# Side-chain changes in a minibinder directed at NirD

The target is NirD, the small subunit of a bacterial nitrite reductase. Its modelled binding site consists mostly of strands and loops, with a small helical contribution.

Target sequence: MIQTIVPTQSNCETIQWISICTLEDIYPNTGVCAWVNGEQIAIFRVVGREDETNRNAINNNQVYAISNYDPFSQAYVLSRGLVGDRNGVLKVASPIYKQNFCLATGRCLDDETVSLPVFPVRVVDGQVEVGFASAA

Starting binder, 80 residues: GLYEGTEYEGLTIIEVEIEPIYKDGKVKLVIVRARARDKDGRLYSAEYQMFLGDNEEYDEEELVKPVLVELVLASLEPEQ

This is the structural model for those sequences.
């Protein structure tokens, strides 16, 4: 089986990493809110939990970035939510109506028709960075 | 200031203050503080923090939205 030819319309795609804060600015197992690239993003630091959404990961300082917008309450509030897990799936519970969103995928665990945007996020030299696609 | 006198979820907004925190000559964090009064005259206050990505311009209305939610949450706490 020969793979489909990949389009070459853009061979200058890069991810632009934008520094937000230090990792230590985020208390373990909590989140902070950031405004970046026109997006209001909730960034969570998870410590001491295995993420079964990625069963190969063992992570003392996993970071996740999702939209801060909770569509059920129509409020920008998810950074204030309660971090936890449901059967090994890391999630945040909205502080308003308590719906749970998977941190890795943005999928609502309580309503499969709802999903939030997720964002690339990493820690480099103690800095938390969020990634956005751009033309180099 | 901003939102003074408007109503949000049964609260009358009294004051909103945005305090920028600078690092390396740029605003990296804002602290937003707000006070509100309910119809019974009870006062509530809230604050929250928002980090800004490098070189971000911000819209004060967008920065304030989360503190309004914090005020509502404060008003729903059991009374002391």
């Amino acid at each position: 089986m020969i793979q489909t030819i990949v389009p070459t319309q853009s061979n200058c795609e890069t991810i632009q990493w934008i520094s937000i804060c230090t990792l230590e600015d985020i208390y373990p197992n909590t989140g902070v809110c950031a405004w970046v690239n026109g997006e209001q993003i909730a960034i969570f630091r998870v410590v001491g939990r295995e993420d079964e959404t990625n069963r190969n990961a063992i992570n003392n300082n996993q970071v996740y970035a999702i939209s801060n917008y909770d569509p059920f309450s129509q409020a920008y509030v998810l950074s204030r939510g309660l971090v936890g897990d449901r059967n090994g799936v890391l999630k945040v519970a909205s502080p308003i109506y308590k719906q749970n969103f998977c941190l890795a995928t943005g999928r609502c665990l309580d309503d499969e028709t709802v999903s939030l945007p997720v964002f690339p996020v990493r820690v480099v030299d103690g800095q938390v960075e969020v990634g956005f696609a751009s033309a180099a | 200031g901003l939102y003074e006198g408007t109503e949000y979820e049964g609260l009358t907004i009294i004051e909103v203050e945005i305090e920028p925190i600078y690092k390396d000559g740029k605003v990296k964090l804002v602290i937003v503080r707000a006070r509100a009064r309910d119809k019974d005259g009870r006062l509530y206050s809230a604050e929250y923090q928002m980090f800004l990505g490098d070189n971000e311009e911000y819209d004060e209305e967008e920065l304030v939205k989360p503190v309004l939610v914090e005020l509502v949450l404060a008003s729903l706490e059991p009374e002391q």

All structures and effects on binding described here are computed, and none is measured. In the starting model, the binder's fourth strand pairs with target Cys33 and Trp35, while its first helix lies along target Tyr76, Val77, Arg80 and Ile96. Each mutant is built on and compared with the template, the best design so far.

## V69D

Binder Val69, in the helix, rests against target Val77. The predicted effect of V69D on binding is essentially nil. The aspartate meets target Ala75 and hydrogen-bonds to the Tyr76 backbone, perhaps trading a hydrophobic contact for a polar one of similar worth. The template stays.

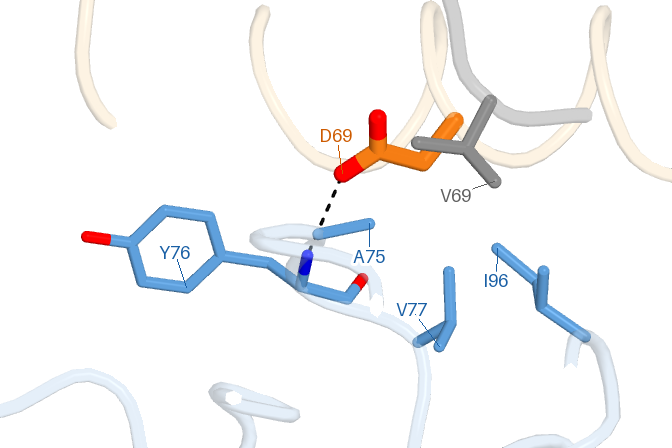
V69D near target Ala75, Tyr76 and Val77, with the old side chain gray, the new one orange and target residues blue. The close-ups each come from a single predicted structure, whose polar contacts are dashed; the description keeps to bonds found in a majority of the models.

## F51S

Binder Phe51, on the fourth strand, covers target Ile20, Cys21, Asp25, Val32 and Ala34, and its backbone pairs with Cys33 and Trp35. With F51S, modelled binding weakens sharply, and the change is dropped. No reliable pose emerges, probably because serine leaves this largely hydrophobic patch uncovered.

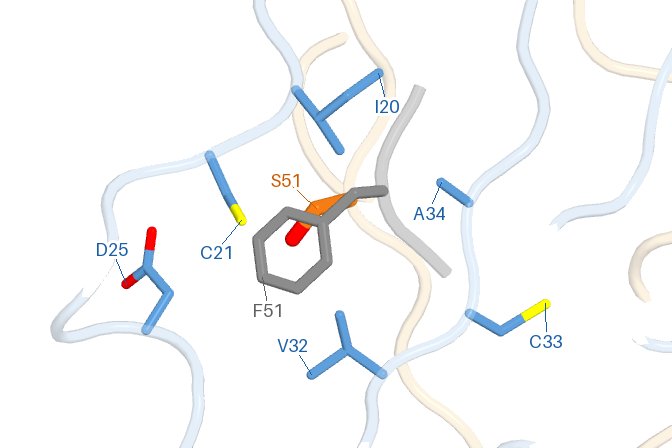
F51S, laid onto the earlier pose, near target Ile20, Val32 and Ala34.

## G53D

Binder Gly53, in the following loop, makes a backbone hydrogen bond with target Trp35. G53D probably impairs binding and is not kept. The bond survives, and the aspartate adds contact with target Ile18, Val36 and the Asn37 backbone. These gains do not explain the decline, though a charge beside hydrophobic residues may be costly.

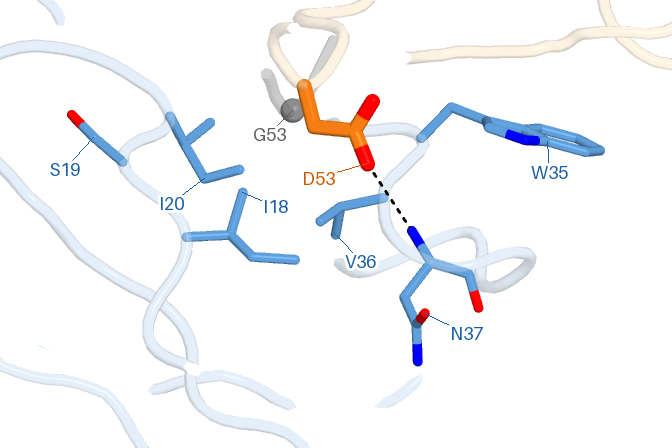
G53D near target Ile18, Trp35, Val36 and Asn37.

## F51N

Asparagine replaces the binder's Phe51 ring over target Ile20, Val32 and Ala34. This mutant is predicted to fall far below the template and is discarded. Its placement is uncertain, and a small polar amide presumably suits the patch as poorly as serine.

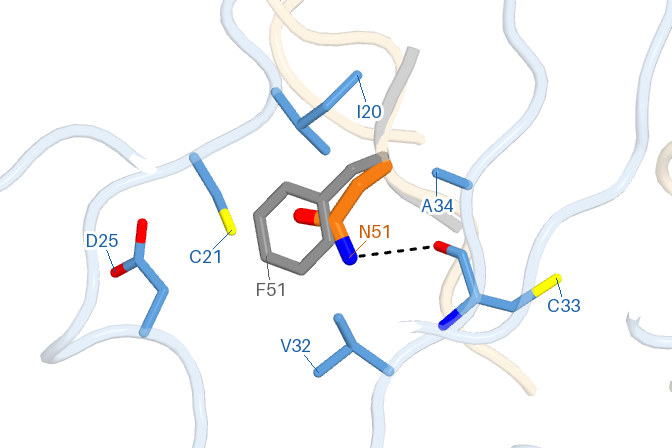
F51N near target Ile20, Val32 and Ala34.

## F51I

Isoleucine now replaces binder Phe51 over the same target patch. The change seems to hurt predicted binding, though less severely, and is rejected. Again no pose is dependable, suggesting that hydrophobicity cannot substitute for a broad, flat ring.

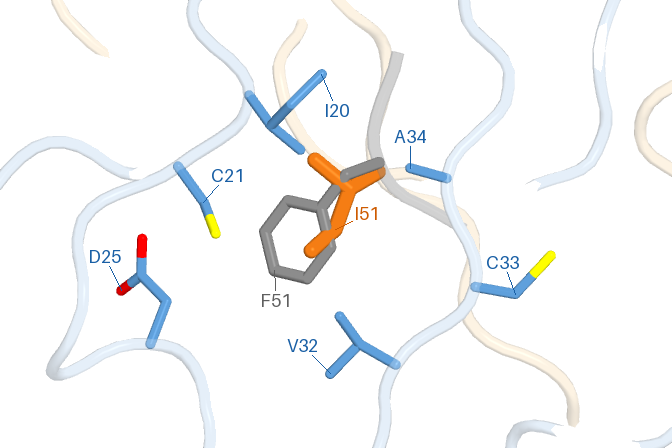
F51I near target Ile20, Val32 and Ala34.

## M50I+G53N+P66E

Binder Met50, on the strand, touches target Cys33, Ala34, Trp35 and Gln40. Binder Gly53 pairs with target Trp35, and Pro66, in the helix, grazes target Gln40 and Tyr76. The mutant's predicted affinity trails that of the template, which stays. Without a trustworthy pose, no single change can be blamed.

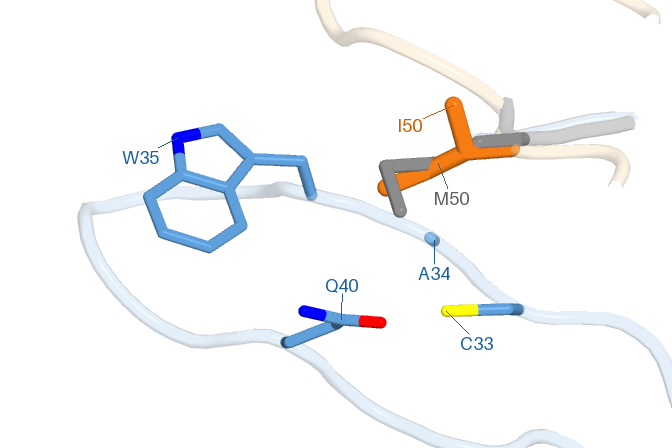
M50I near target Cys33, Ala34, Trp35 and Gln40.

## F51V+G53W+E70L

Besides altering Phe51 and Gly53, which pair with the target strand, this mutant replaces binder Glu70, the helix's salt-bridge partner for target Arg80. Predicted binding moves steeply downward, and the set is dropped. No convincing complex forms. Losing the ring may suffice, but the other changes could contribute.

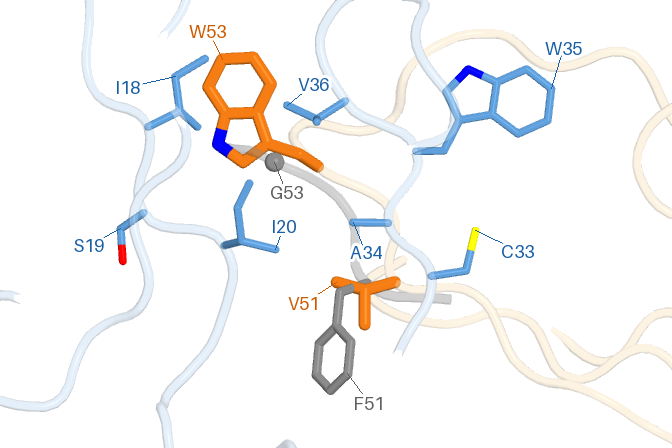
F51V and G53W near target Ile20, Ala34 and Trp35.

## Y48L+E56N+L73E

In the binder, strand residue Tyr48 touches target Cys33, loop residue Glu56 touches target Val36 and the Asn37 backbone, and helix residue Leu73 touches target Ile96. With all three changed, binding should remain about the same, so the template stays. The new side chains make little or no contact, but a new salt bridge from binder Lys28 to target Asp25 may help compensate.

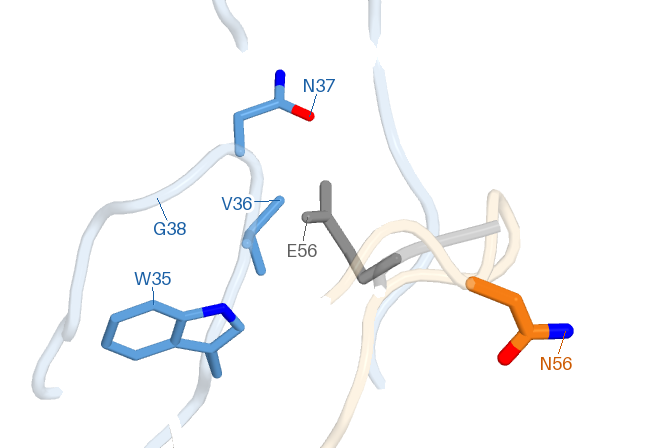
E56N near target Trp35, Val36 and Asn37.

## F51Y

Tyrosine adds a hydroxyl to binder Phe51, the ring covering the patch around target Val32. F51Y probably makes no difference to binding and is not adopted. The same contacts persist, consistent with the aromatic ring being what matters.

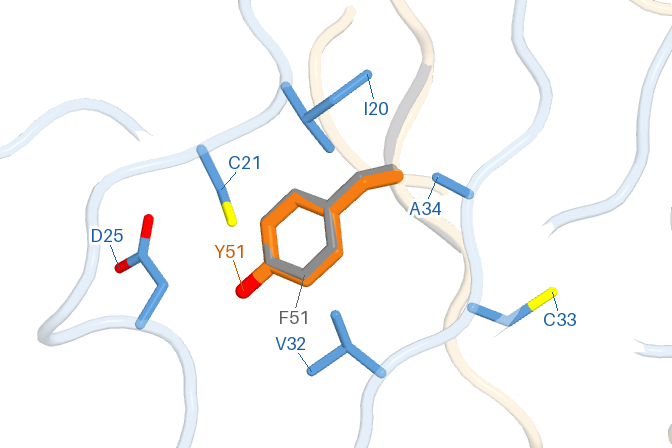
F51Y near target Ile20, Asp25, Val32 and Ala34.

## Y48F+E57D+E70S

Binder Tyr48 touches target Cys33, the backbone of loop residue Glu57 bonds to target Trp35, and Glu70 pairs with target Arg80. The mutant appears to match the template in predicted binding and does not replace it. Binder Phe48 keeps its contact, Asp57 loses its own, and Ser70 hydrogen-bonds to target Arg80. Binder Lys28 again reaches target Asp25, possibly offsetting the losses.

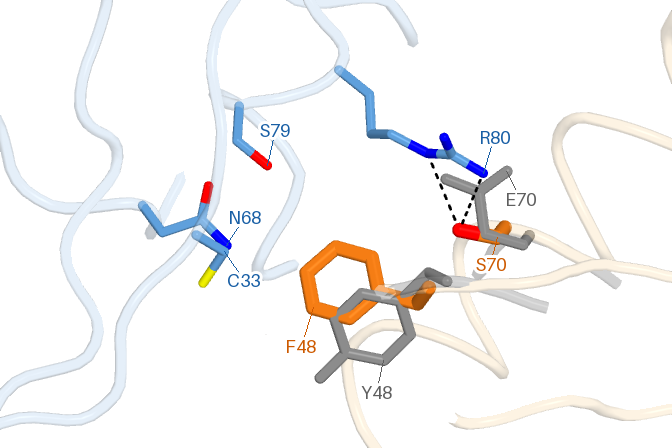
Y48F and E70S near target Cys33 and Arg80.

## E62V

Binder Glu62, in the helix, lies against target Trp35. E62V seems to help predicted binding, and the mutant becomes the template. Valine makes no steady target contact, and binder Glu57 loses its bond to target Trp35, so the contacts do not explain the gain. Removing a charge near the indole is one possibility.

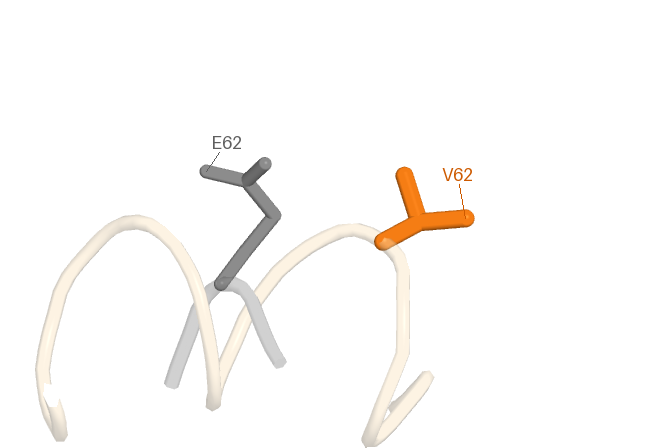
E62V, with the old binder laid onto the new pose and no target residue close enough to draw.

## F51W+D59N+V69D

Binder Phe51 still covers its target patch, while loop residue Asp59 and, in this template, Val69 lack steady contacts. The mutant's predicted affinity exceeds the template's, and all three changes are carried forward. Binder Trp51 keeps the ring's contacts, Asn59 stays clear of the target, and Asp69 engages target Ala75 and the Tyr76 backbone. Binder Lys65 gains contacts with target Gln74 and Tyr76, as does Pro66 with Gln40. A better-seated helix is plausible, but no change is isolated.

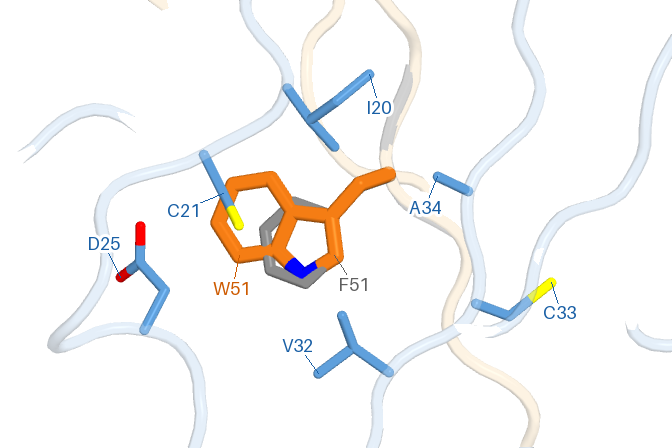
F51W near target Ile20, Val32 and Ala34.

## Y48H+E70D+L73I

In this template, binder Tyr48 touches target Cys33 and bonds to Gln40, Glu70 pairs with target Arg80, and Leu73 touches target Arg80 and Pro95. Predicted binding shifts downward, and the template stays. Binder His48 only brushes the target, Asp70 keeps the salt bridge, and Ile73 moves to target Ala75 and Ile96. The recently gained contacts of binder Lys65 and Pro66 disappear, suggesting a displaced helix.

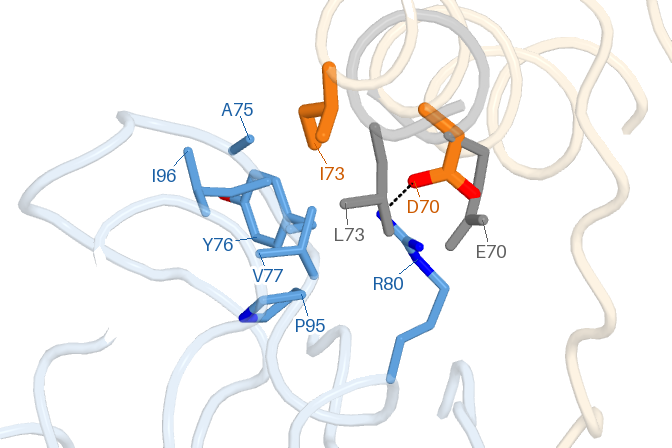
L73I and E70D near target Ala75, Arg80 and Ile96.

## E70D

Binder Glu70, which both leans on target Arg80 and forms a salt bridge with it, is shortened on its own. With E70D, binding is expected to weaken, and the change is rejected. The bridge remains, but the packing goes, as do those same contacts of binder Lys65 and Pro66. Bridging with a shorter side chain may pull the helix out of position.

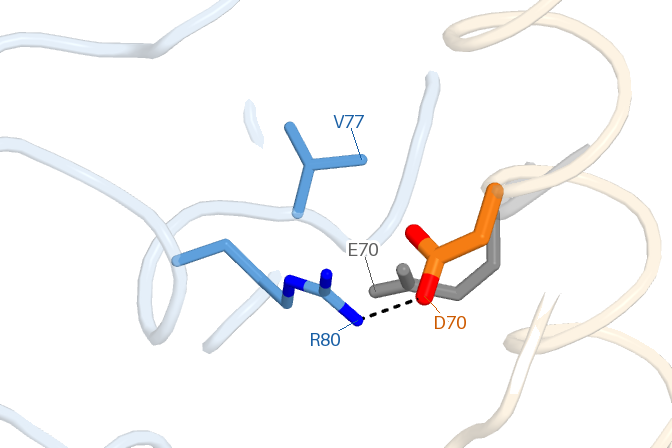
E70D near target Val77 and Arg80.

## L73I

Binder Leu73, touching target Arg80 and Pro95, is changed alone. L73I probably impairs binding and is not kept. Isoleucine meets target Val77, Pro95 and Ile96, while binder Pro66 leaves target Gln40. Its branching may fit this template's helix placement less well.

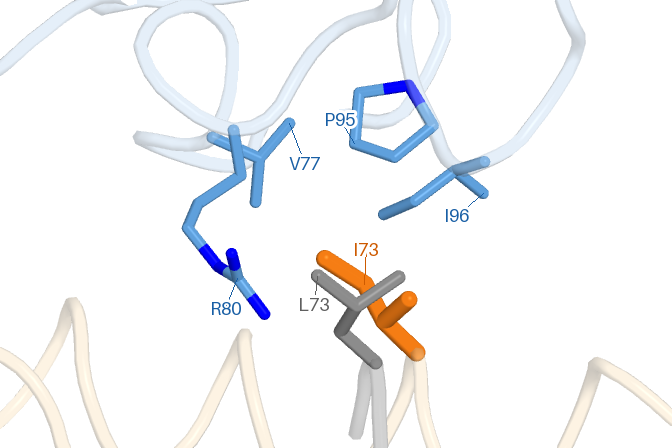
L73I near target Val77, Pro95 and Ile96.

## E56Q+K65L+D69R

Binder Glu56 touches target Trp35, Val36 and the Asn37 backbone, while Lys65 and Asp69 bond to the backbones of target Gln74 and Tyr76, respectively. The mutant is predicted to underperform the template, which stays. Binder Gln56 loses target Trp35, Leu65 makes no steady contact, and Arg69 merely skims the surface. Losing both helix hydrogen bonds may contribute.

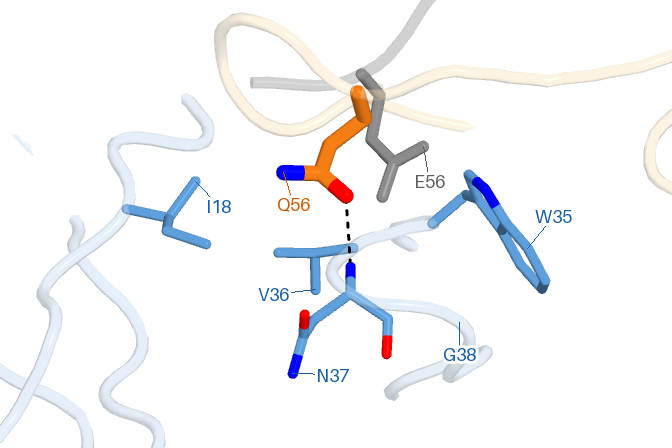
E56Q near target Trp35, Val36 and Asn37.

## E56Q

Here only binder Glu56, beside target Trp35 to Asn37, is neutralized. This seems to hurt predicted binding and is not adopted. Glutamine keeps target Val36 and Asn37 but loses Trp35, and neighboring binder Asn55 releases target Ile18 and Asn37. The loop may be sensitive in this template, since the earlier one tolerated E56N within a set.

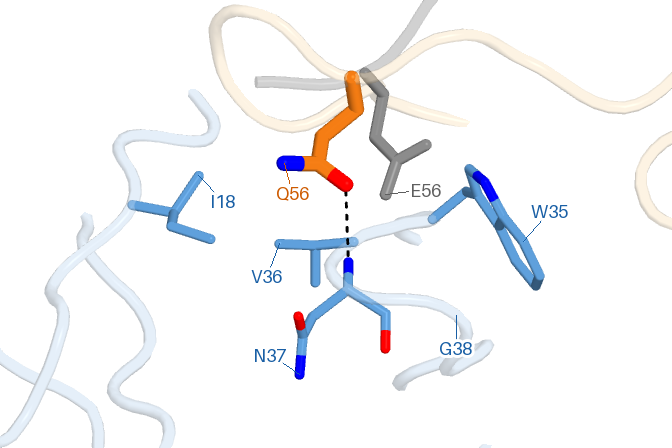
E56Q near target Ile18, Trp35 and Asn37.

## Y48H+P66N+L73I

Binder Tyr48 contacts target Cys33 and Gln40, Pro66 contacts target Gln40 and Tyr76, and Leu73 contacts target Arg80 and Pro95. The mutant's predicted affinity surpasses the template's, and it becomes the new template. Binder His48 keeps target Cys33, Asn66 takes over hydrogen bonding to target Gln40, and Ile73 meets target Val77, Pro95 and Ile96. Because L73I is unfavorable alone, the gain probably depends on its companions. Asn66 is a plausible contributor but is never tested separately.

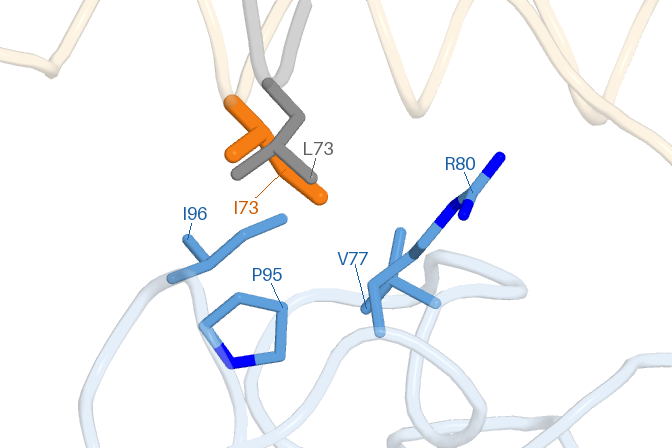
L73I near target Val77, Pro95 and Ile96.

## W51F

Binder Trp51, covering target Ile20, Val32 and their neighbors, reverts to phenylalanine. Predicted binding is essentially unchanged, and Trp51 stays. The contacts are the same, suggesting that the larger ring adds little.

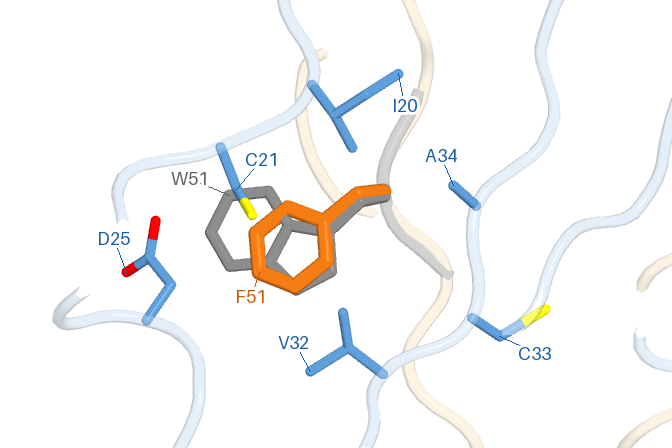
W51F near target Ile20, Val32 and Ala34.

## What NirD asks of a binder

The best design carries Y48H+F51W+D59N+E62V+P66N+V69D+L73I. Its interface is confidently modelled, and its predicted binding is far better than that of the starting design.

Final sequence: GLYEGTEYEGLTIIEVEIEPIYKDGKVKLVIVRARARDKDGRLYSAEHQMWLGDNEEYNEEVLVKNVLDELVIASLEPEQ

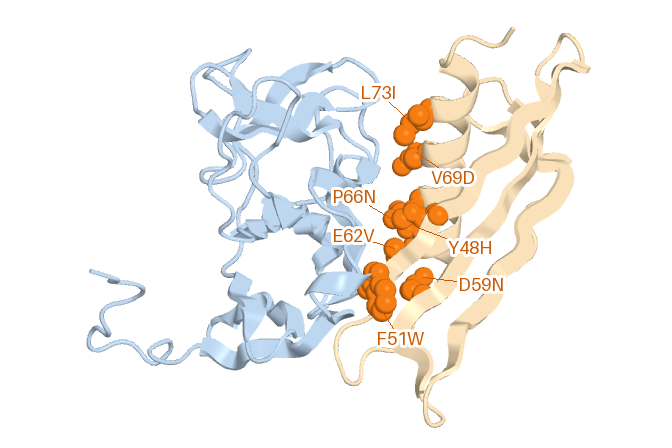
The final complex, with the target pale blue, the binder pale orange and the changed side chains as orange spheres.

Above all, the predictions favor an aromatic residue at binder position 51, on a strand paired with target Cys33 and Trp35. Phenylalanine, tyrosine and tryptophan serve comparably, whereas small, polar or aliphatic replacements fare poorly. In the following loop, they favor glycine over aspartate at 53 and glutamate over glutamine at 56.

Along the binder's helix, the predictions prefer valine to glutamate at 62, which lies against target Trp35 in the final model, and glutamate to aspartate at 70, facing target Arg80. Binder Lys65, Asn66 and Asp69 supply hydrogen bonds to target Gln40 and the backbone of the Gln74 to Tyr76 loop, although their benefit is seen only in combinations. Position 73 suits a hydrophobic side chain near target Pro95 and Ile96, but isoleucine is favored only alongside His48 and Asn66 and is best avoided as a lone change.